Fitting a helical minibinder to SecB

This site on the preprotein translocase subunit SecB mixes nonpolar side chains with charged and polar groups across strands and helices. A binder has to cover the greasy parts without stranding polar atoms away from water. All effects on binding below were estimated from computed structures, and none was tested experimentally.

Target sequence: MSIDSELILKNVRVKSLNYSINEAIDLSEIKDVDILISPTPKLVKDDIHSGVVELSVELFDEFYVENNKPFHIEIVVQGMFTDSDQTSNMNVFEKYFPNMISILYPYIRSYISATTGMFGIQNVQIPAINVYDLMQNLSESNNTK

Starting binder: NEKNFFRRVFRQFKKIYKENEELFKEKGITLEQAFLRFIGKYAYYFAQGKDDEEEFEKYLEEFVEEVKKLQ

Co-folded model of the target and the binder:
Amino acid sequence: MSIDSELILKNVRVKSLNYSINEAIDLSEIKDVDILISPTPKLVKDDIHSGVVELSVELFDEFYVENNKPFHIEIVVQGMFTDSDQTSNMNVFEKYFPNMISILYPYIRSYISATTGMFGIQNVQIPAINVYDLMQNLSESNNTK
Amino acid sequence: NEKNFFRRVFRQFKKIYKENEELFKEKGITLEQAFLRFIGKYAYYFAQGKDDEEEFEKYLEEFVEEVKKLQ
Repeated sequence: MSIDSELILKNVRVKSLNYSINEAIDLSEIKDVDILISPTPKLVKDDIHSGVVELSVELFDEFYVENNKPFHIEIVVQGMFTDSDQTSNMNVFEKYFPNMISILYPYIRSYISATTGMFGIQNVQIPAINVYDLMQNLSESNNTK
Repeated sequence: NEKNFFRRVFRQFKKIYKENEELFKEKGITLEQAFLRFIGKYAYYFAQGKDDEEEFEKYLEEFVEEVKKLQ
């Protein structure tokens, strides 16, 4: 997939990484990993042509022990982007929000794979999917009360 | 649980998509595509706190009208 030459990625950094294991679970028996992916746009003051996306991925959740899940991982990555077209009346998110997510997703996928391997648990590879498929994950999440 | 601006907005947007499902299907736009366009278009206003219930409903209505004009 090629990146649109008018959207510039200026910086990527990990904002936070949280990891915990459930010692009661045999990690060789992990089957399904619940994945929640949440992009959040953040403004750059006085510049509609720049924007920050925080892409958050959570594997299982904070109730992982109570729900007999093997671990909980939460990682937040920030990407700073700029539109090379400084004359546009459209803000950068309006033009490029899906592209920003698509660009950041491989970073966080790589970080999860590397860190789970380094942590001594099975390597977790979240799917290599386009940004529109990410939203289907939210649509199919069971949220019954 | 409120992680969750994004989830809250998505749930409300999903209702509007379903109410206008024939329009979106006619334009070849899935729920996920529509939502990402919506959130991108209005992200600047949401980040400024311009998202009370009446303004949010107005944004949704404006978005639907704009989809009618696409392609």

Target residues are marked as SecB's, and all others are the binder's. Each step began from the best design so far, and changes were carried forward only where stated.

Step 1 was p.Lys41Val + p.Ala43Tyr in helix 2. Lys41 had formed a salt bridge with SecB Glu94, and Ala43 touched SecB Pro41 and Phe93. The bottom line was poorer predicted binding. The variant could not be placed reliably, perhaps because of the lost charge or tyrosine's bulk.

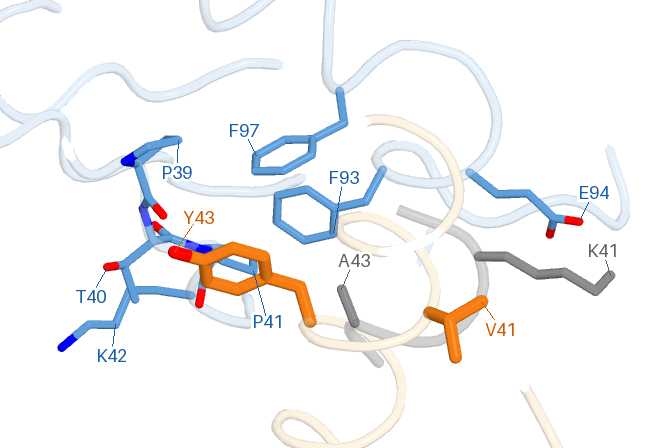
The changes p.Lys41Val + p.Ala43Tyr on the earlier pose near SecB Pro41, Phe93 and Glu94, with old side chains gray, new ones orange and target residues blue. The close-ups each come from a single predicted structure, whose polar contacts are dashed; the text counts only contacts that most of the models share.

Step 2 was p.Phe6Trp + p.Ala43Val. In helix 1, Phe6 lay against SecB Pro39, Met135 and Leu138, while Ala43 met SecB Pro41 and Phe93. Against the best design so far, the pair was predicted to win, and it was kept. In a shifted pose, both positions retained their partners and reached SecB Phe97, and Trp6 hydrogen-bonded to the SecB Pro39 backbone. The indole NH, which phenylalanine lacks, or fuller nonpolar packing may have helped.

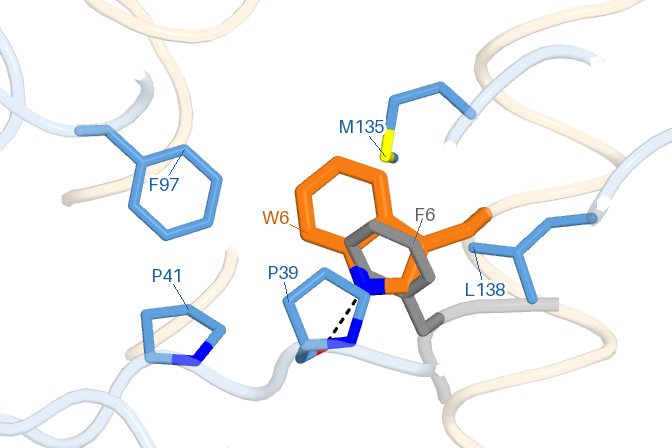
The change p.Phe6Trp near SecB Pro39, Phe97 and Met135.

Step 3 was p.Phe10Leu + p.Arg11Ser in helix 1. Phe10 contacted SecB Tyr132, Met135, Gln136 and Ser139, the last of which Arg11 grazed. The computed call was much weaker binding. No dependable pose emerged, possibly because leucine could not replace the broad ring, though the changes were not separated.

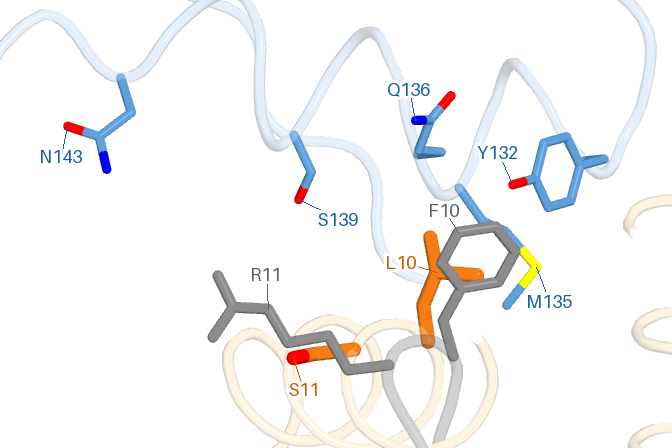
The changes p.Phe10Leu + p.Arg11Ser near SecB Tyr132, Met135 and Ser139.

Step 4 was p.Glu32Asn + p.Ala47Gly in helix 2. Glu32 rested on SecB Tyr132, and Ala47 on SecB Pro41 and Leu43. Predicted binding afterward was far weaker, and the placement uncertain. Both replacements favor helices less, which may have contributed.

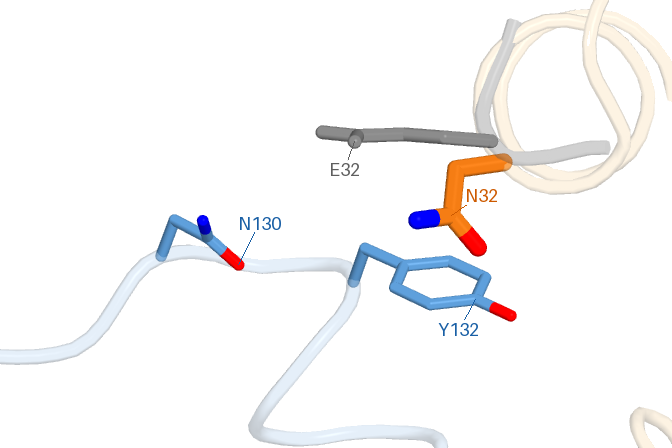
The change p.Glu32Asn on the earlier pose, near SecB Asn130 and Tyr132.

Step 5 was p.Asn4Tyr + p.Gln48Met. Asn4 in helix 1 had no steady partner, and Gln48 in helix 2 touched SecB Leu43. Overall, modelled binding was about the same. Tyr4 reached SecB Leu36 and Met48 kept the existing contact, but packing lost at Trp6 and Phe10 may have offset any gain.

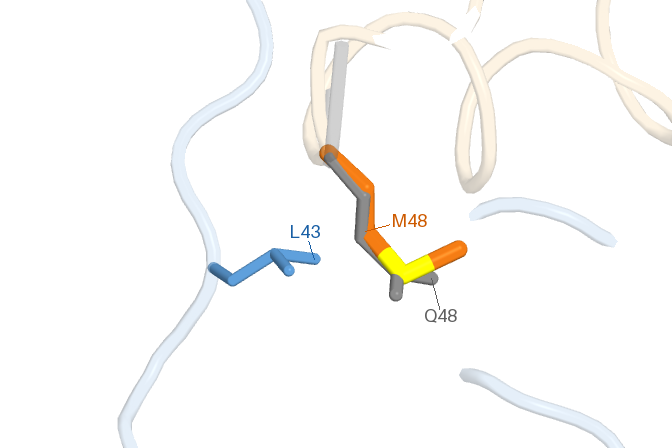
The change p.Gln48Met beside SecB Leu43.

Step 6 was p.Val43Ile, where valine sat against SecB Pro41, Phe93 and Phe97. Against the best design so far, it was predicted to lose. The model found no convincing arrangement, suggesting little room for an extra carbon among those rings.

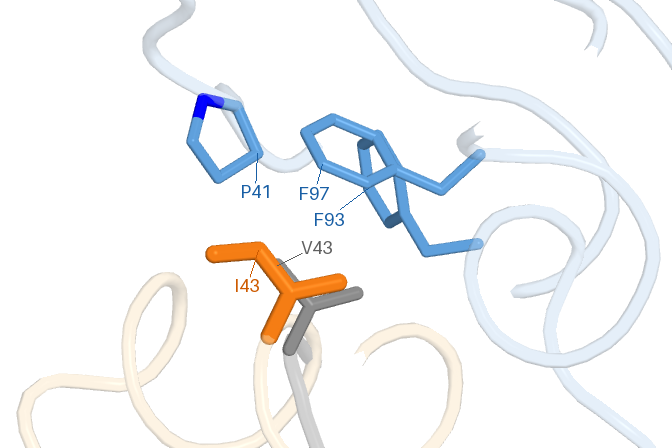
The change p.Val43Ile near SecB Pro41, Phe93 and Phe97.

Step 7 was p.Arg7Leu in helix 1, where arginine lay along SecB Ser139 and Asn142. The computed call was weakened binding, with no trustworthy pose. Leucine probably suited those polar neighbors less well.

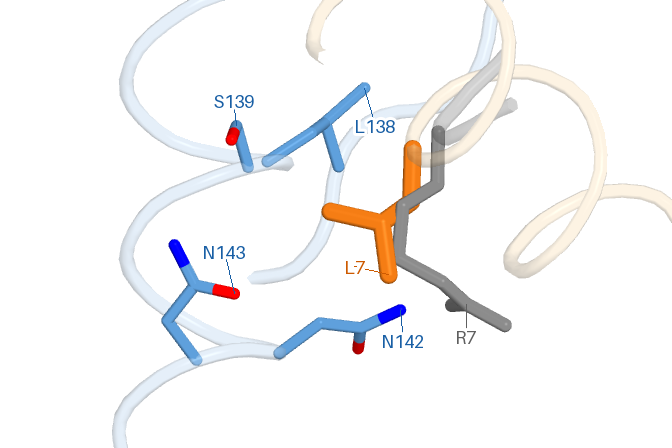
The change p.Arg7Leu near SecB Ser139 and Asn142.

Step 8 was p.Glu32Lys + p.Val43Ile. Glu32 touched SecB Tyr132, and Val43 met SecB Pro41, Phe93 and Phe97. Binding afterward was predicted to be far weaker, and the contacts were unresolved. Isoleucine alone had cost less, so the charge reversal probably added harm.

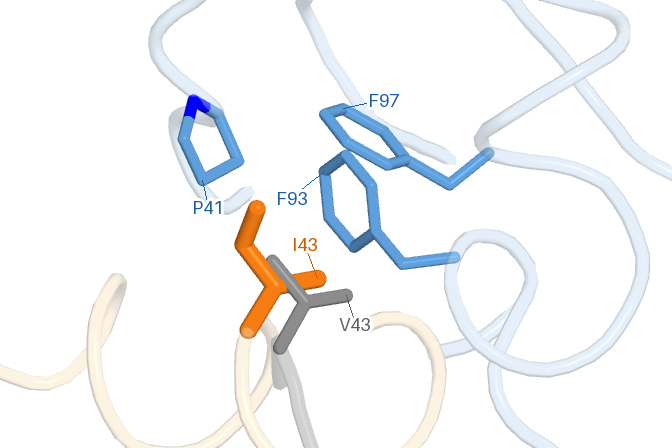
The change p.Val43Ile beside SecB Pro41, Phe93 and Phe97.

Step 9 was p.Glu2Ala + p.Phe35Tyr. Glu2 in helix 1 touched SecB Thr40, and Phe35 in helix 2 lay on SecB Tyr132 and Met135. The upshot was poorer predicted binding, without a settled pose. Trimming the glutamate or burying a hydroxyl could have been responsible.

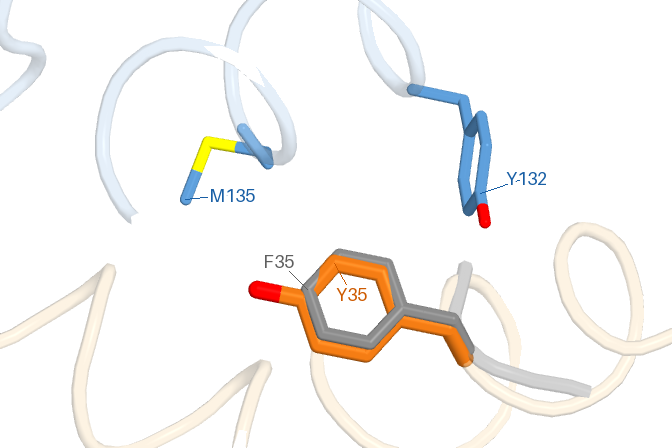
The change p.Phe35Tyr on the earlier pose, near SecB Tyr132 and Met135.

Step 10 was p.Ala47Ser, where alanine contacted SecB Pro41 and Leu43. Against the best design so far, it was a predicted win and was carried forward. Ser47 touched only SecB Leu43, but the pose shifted, bringing Trp6 onto SecB Thr40 and Pro41 and Arg7 onto SecB Leu36, while some other packing disappeared. Serine's own contacts did not explain the gain.

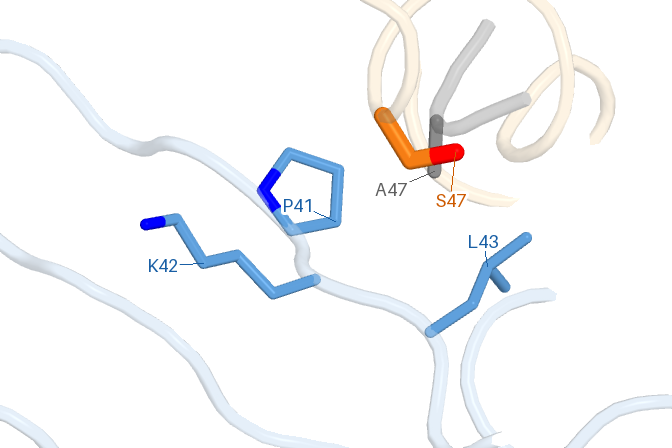
The change p.Ala47Ser near SecB Pro41, Lys42 and Leu43.

Step 11 was p.Asn4Tyr alone, at a position still lacking a steady partner. The computed call was weakened binding. Tyr4 again reached SecB Leu36, and the binder moved: Trp6 regained its hydrogen bond to SecB Pro39 but stopped packing against SecB Thr40, and Ser47 left SecB Leu43. As in step 5, the new contact seemed to cost others.

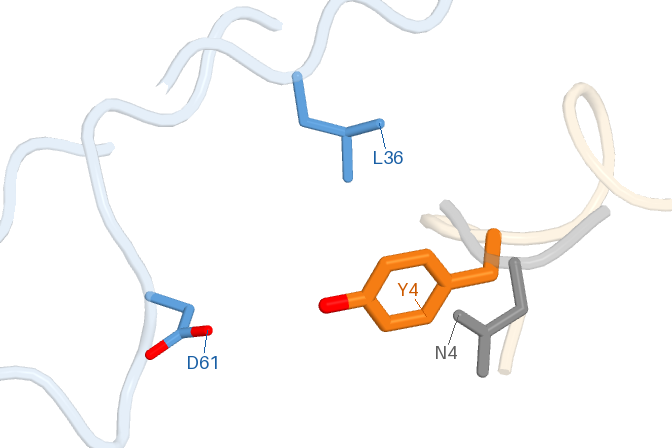
The change p.Asn4Tyr near SecB Leu36 and Asp61.

Step 12 was p.Val43Asn + p.Ser47Phe. Val43 touched SecB Pro41, Leu43 and Phe93, and Ser47 shared that leucine. Predicted binding afterward was far weaker, with no credible placement. An amide in a nonpolar spot and a large ring replacing serine were both plausible causes.

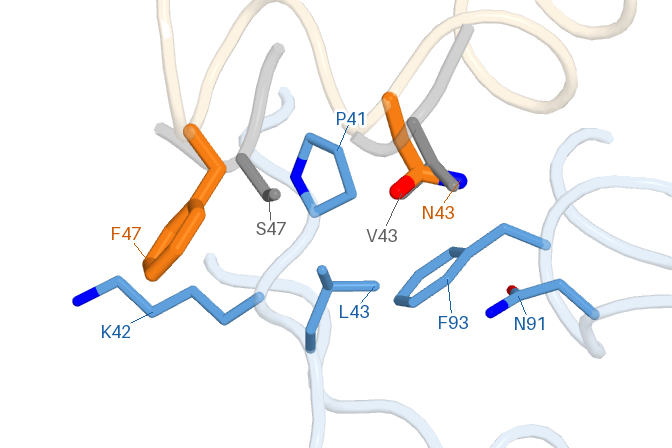
The changes p.Val43Asn + p.Ser47Phe on the earlier pose, near SecB Pro41, Leu43 and Phe93.

Step 13 was p.Arg7Ser + p.Val43Ile. Arg7 leaned on SecB Leu36, and Val43 on SecB Pro41, Leu43 and Phe93. The bottom line was much poorer predicted binding. The pose was uncertain, but losing arginine's reach may have compounded crowding by isoleucine.

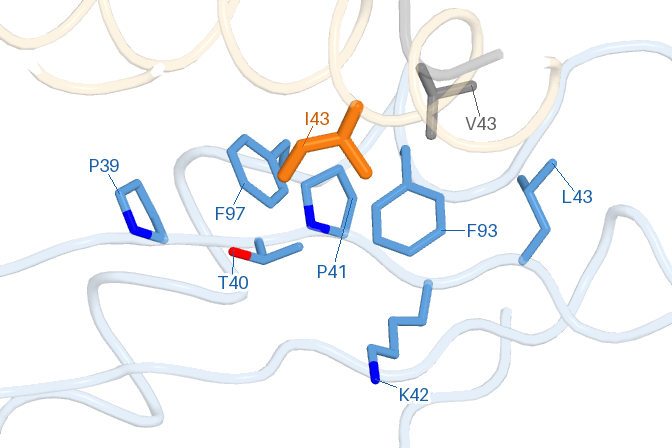
The change p.Val43Ile on the earlier pose, near SecB Pro41, Leu43 and Phe93.

Step 14 was p.Trp6Phe + p.Arg7Lys. Trp6 covered SecB Ser38 through Pro41 and hydrogen-bonded to SecB Thr40, while Arg7 touched SecB Leu36. Against the best design so far, the pair was predicted to lose heavily. In a shifted pose, Phe6 met SecB Pro39 and Met135, and Lys7 only brushed SecB Leu36. Both swaps reduced size and hydrogen-bonding capacity, which probably loosened the hold on this strand.

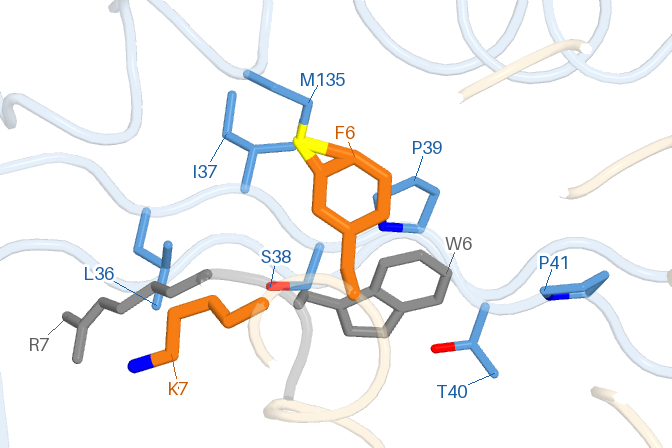
The changes p.Trp6Phe + p.Arg7Lys near SecB Leu36 through Pro41 and Met135.

Step 15 was p.Lys14Ile + p.Leu36Ser. Lys14 in helix 1 grazed SecB Gln136, and the binder's Leu36 in helix 2 contacted SecB Phe97, Pro98, Ile101 and Tyr132. The computed call was greatly improved binding, and both changes were kept. Ile14 lay against SecB Leu138 and Ser139, while Ser36 touched SecB Pro98 and hydrogen-bonded to the backbone of SecB Phe93, Glu94, Tyr96 and Phe97. Arg7 also gained a hydrogen bond to the SecB Asn137 backbone. A small hydroxyl can engage backbone that leucine cannot, and isoleucine adds nonpolar surface, so either or both may have helped.

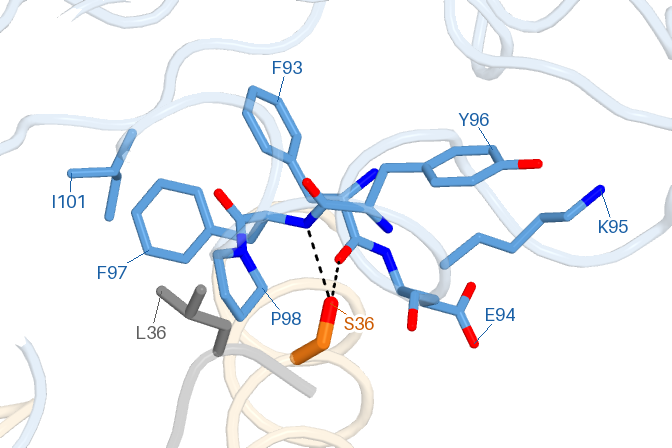
The change p.Leu36Ser near SecB Phe93 through Pro98.

Step 16 was p.Phe10Ile + p.Gly40Arg. Phe10 touched SecB Pro39, Phe97 and Leu138, and the Gly40 backbone in helix 2 hydrogen-bonded to SecB Asn91. Binding afterward was predicted to be far weaker, with no clear docking. Removing the ring may have left a gap, or arginine may have blocked a close approach.

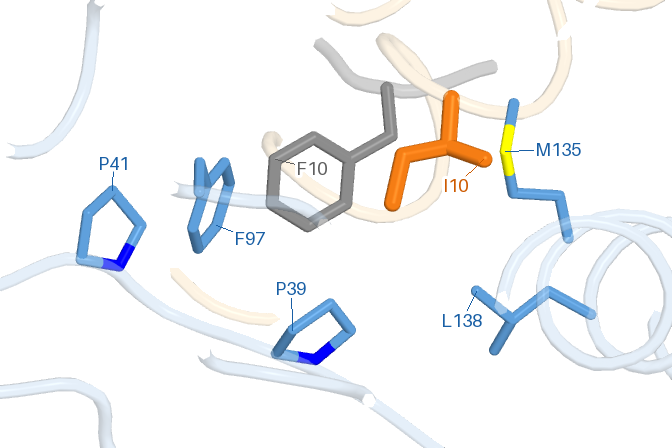
The change p.Phe10Ile near SecB Pro39, Phe97 and Leu138.

Step 17 was p.Arg7Asn + p.Glu32Arg. Arg7 lay across SecB Leu36, Ser38 and Leu138 and hydrogen-bonded to SecB Ile37, Asn137 and Glu140, while Glu32 touched SecB Pro98 and Val131. The net result was poorer predicted binding. Asn7 hydrogen-bonded to SecB Ser38, and Arg32 to SecB Asn99. These bonds may not have compensated for Arg7's bridge between two target segments.

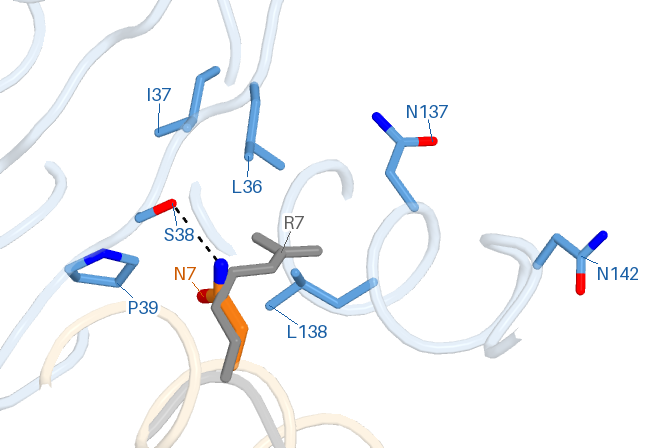
The change p.Arg7Asn near SecB Ile37, Ser38 and Asn137.

Step 18 was p.Phe10Tyr + p.Phe35Met. Phe10 met SecB Pro39, Phe97 and Leu138, and Phe35 met SecB Phe97, Pro98, Met135 and Leu138. Against the best design so far, this was a predicted loss. Tyr10 kept its partners and hydrogen-bonded to the SecB Pro39 backbone, but Met35 retained only SecB Met135, and Arg7 lost its bonds to SecB Ile37 and Asn137. Those losses apparently outweighed the gains.

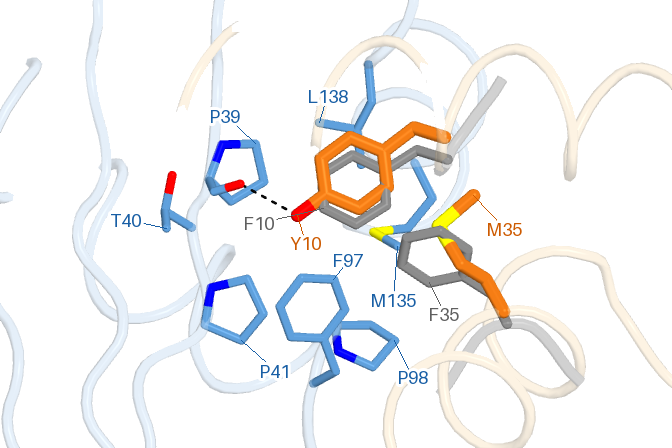
The changes p.Phe10Tyr + p.Phe35Met near SecB Pro39, Phe97 and Met135.

Step 19 was p.Arg37Val in helix 2, where arginine touched SecB Met90 and formed a salt bridge with SecB Glu94. The computed call was essentially unchanged binding, so Arg37 stayed. Valine only skimmed both partners, suggesting that the salt bridge contributed little.

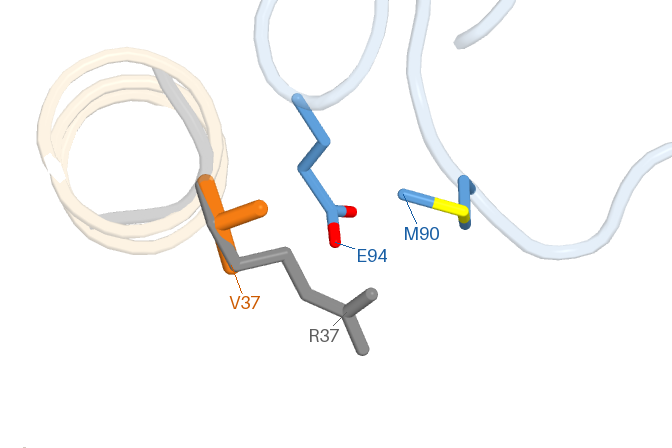
The change p.Arg37Val near SecB Met90 and Glu94.

The best design overall came from step 15 and carried p.Phe6Trp + p.Lys14Ile + p.Leu36Ser + p.Ala43Val + p.Ala47Ser. Its interface was modelled with confidence, and its predicted binding was far better than the starting binder's.

Final binder: NEKNFWRRVFRQFIKIYKENEELFKEKGITLEQAFSRFIGKYVYYFSQGKDDEEEFEKYLEEFVEEVKKLQ

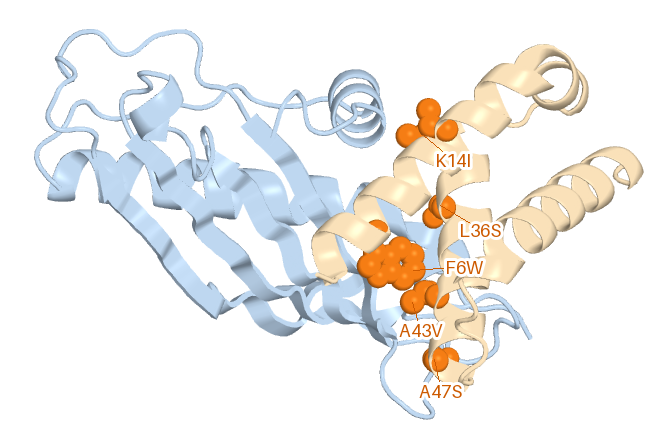
The final complex, with SecB pale blue, the binder pale orange and side chains that differ from the start as orange spheres.

On helix 1, the predictions favored tryptophan at 6 against SecB Thr40 and Pro41, arginine at 7 to reach backbone on two target segments, and phenylalanine at 10. On helix 2, they favored phenylalanine at 35, sharing SecB Phe97 and Leu138 with Phe10, along with compact valine at 43 and small serine at 47. Backbone-bonding Ser36 and nonpolar Ile14 were favored as a pair. Among these preferences, only those at 7, 43 and 47 were supported by single changes.

The predictions argued against isoleucine at 43 and leucine at 7, and gave no support to tyrosine at 4. Paired changes also cautioned against removing the rings at 10 and 35, replacing Glu32, putting a polar or aromatic residue at 43, or adding bulk at 40 or 47.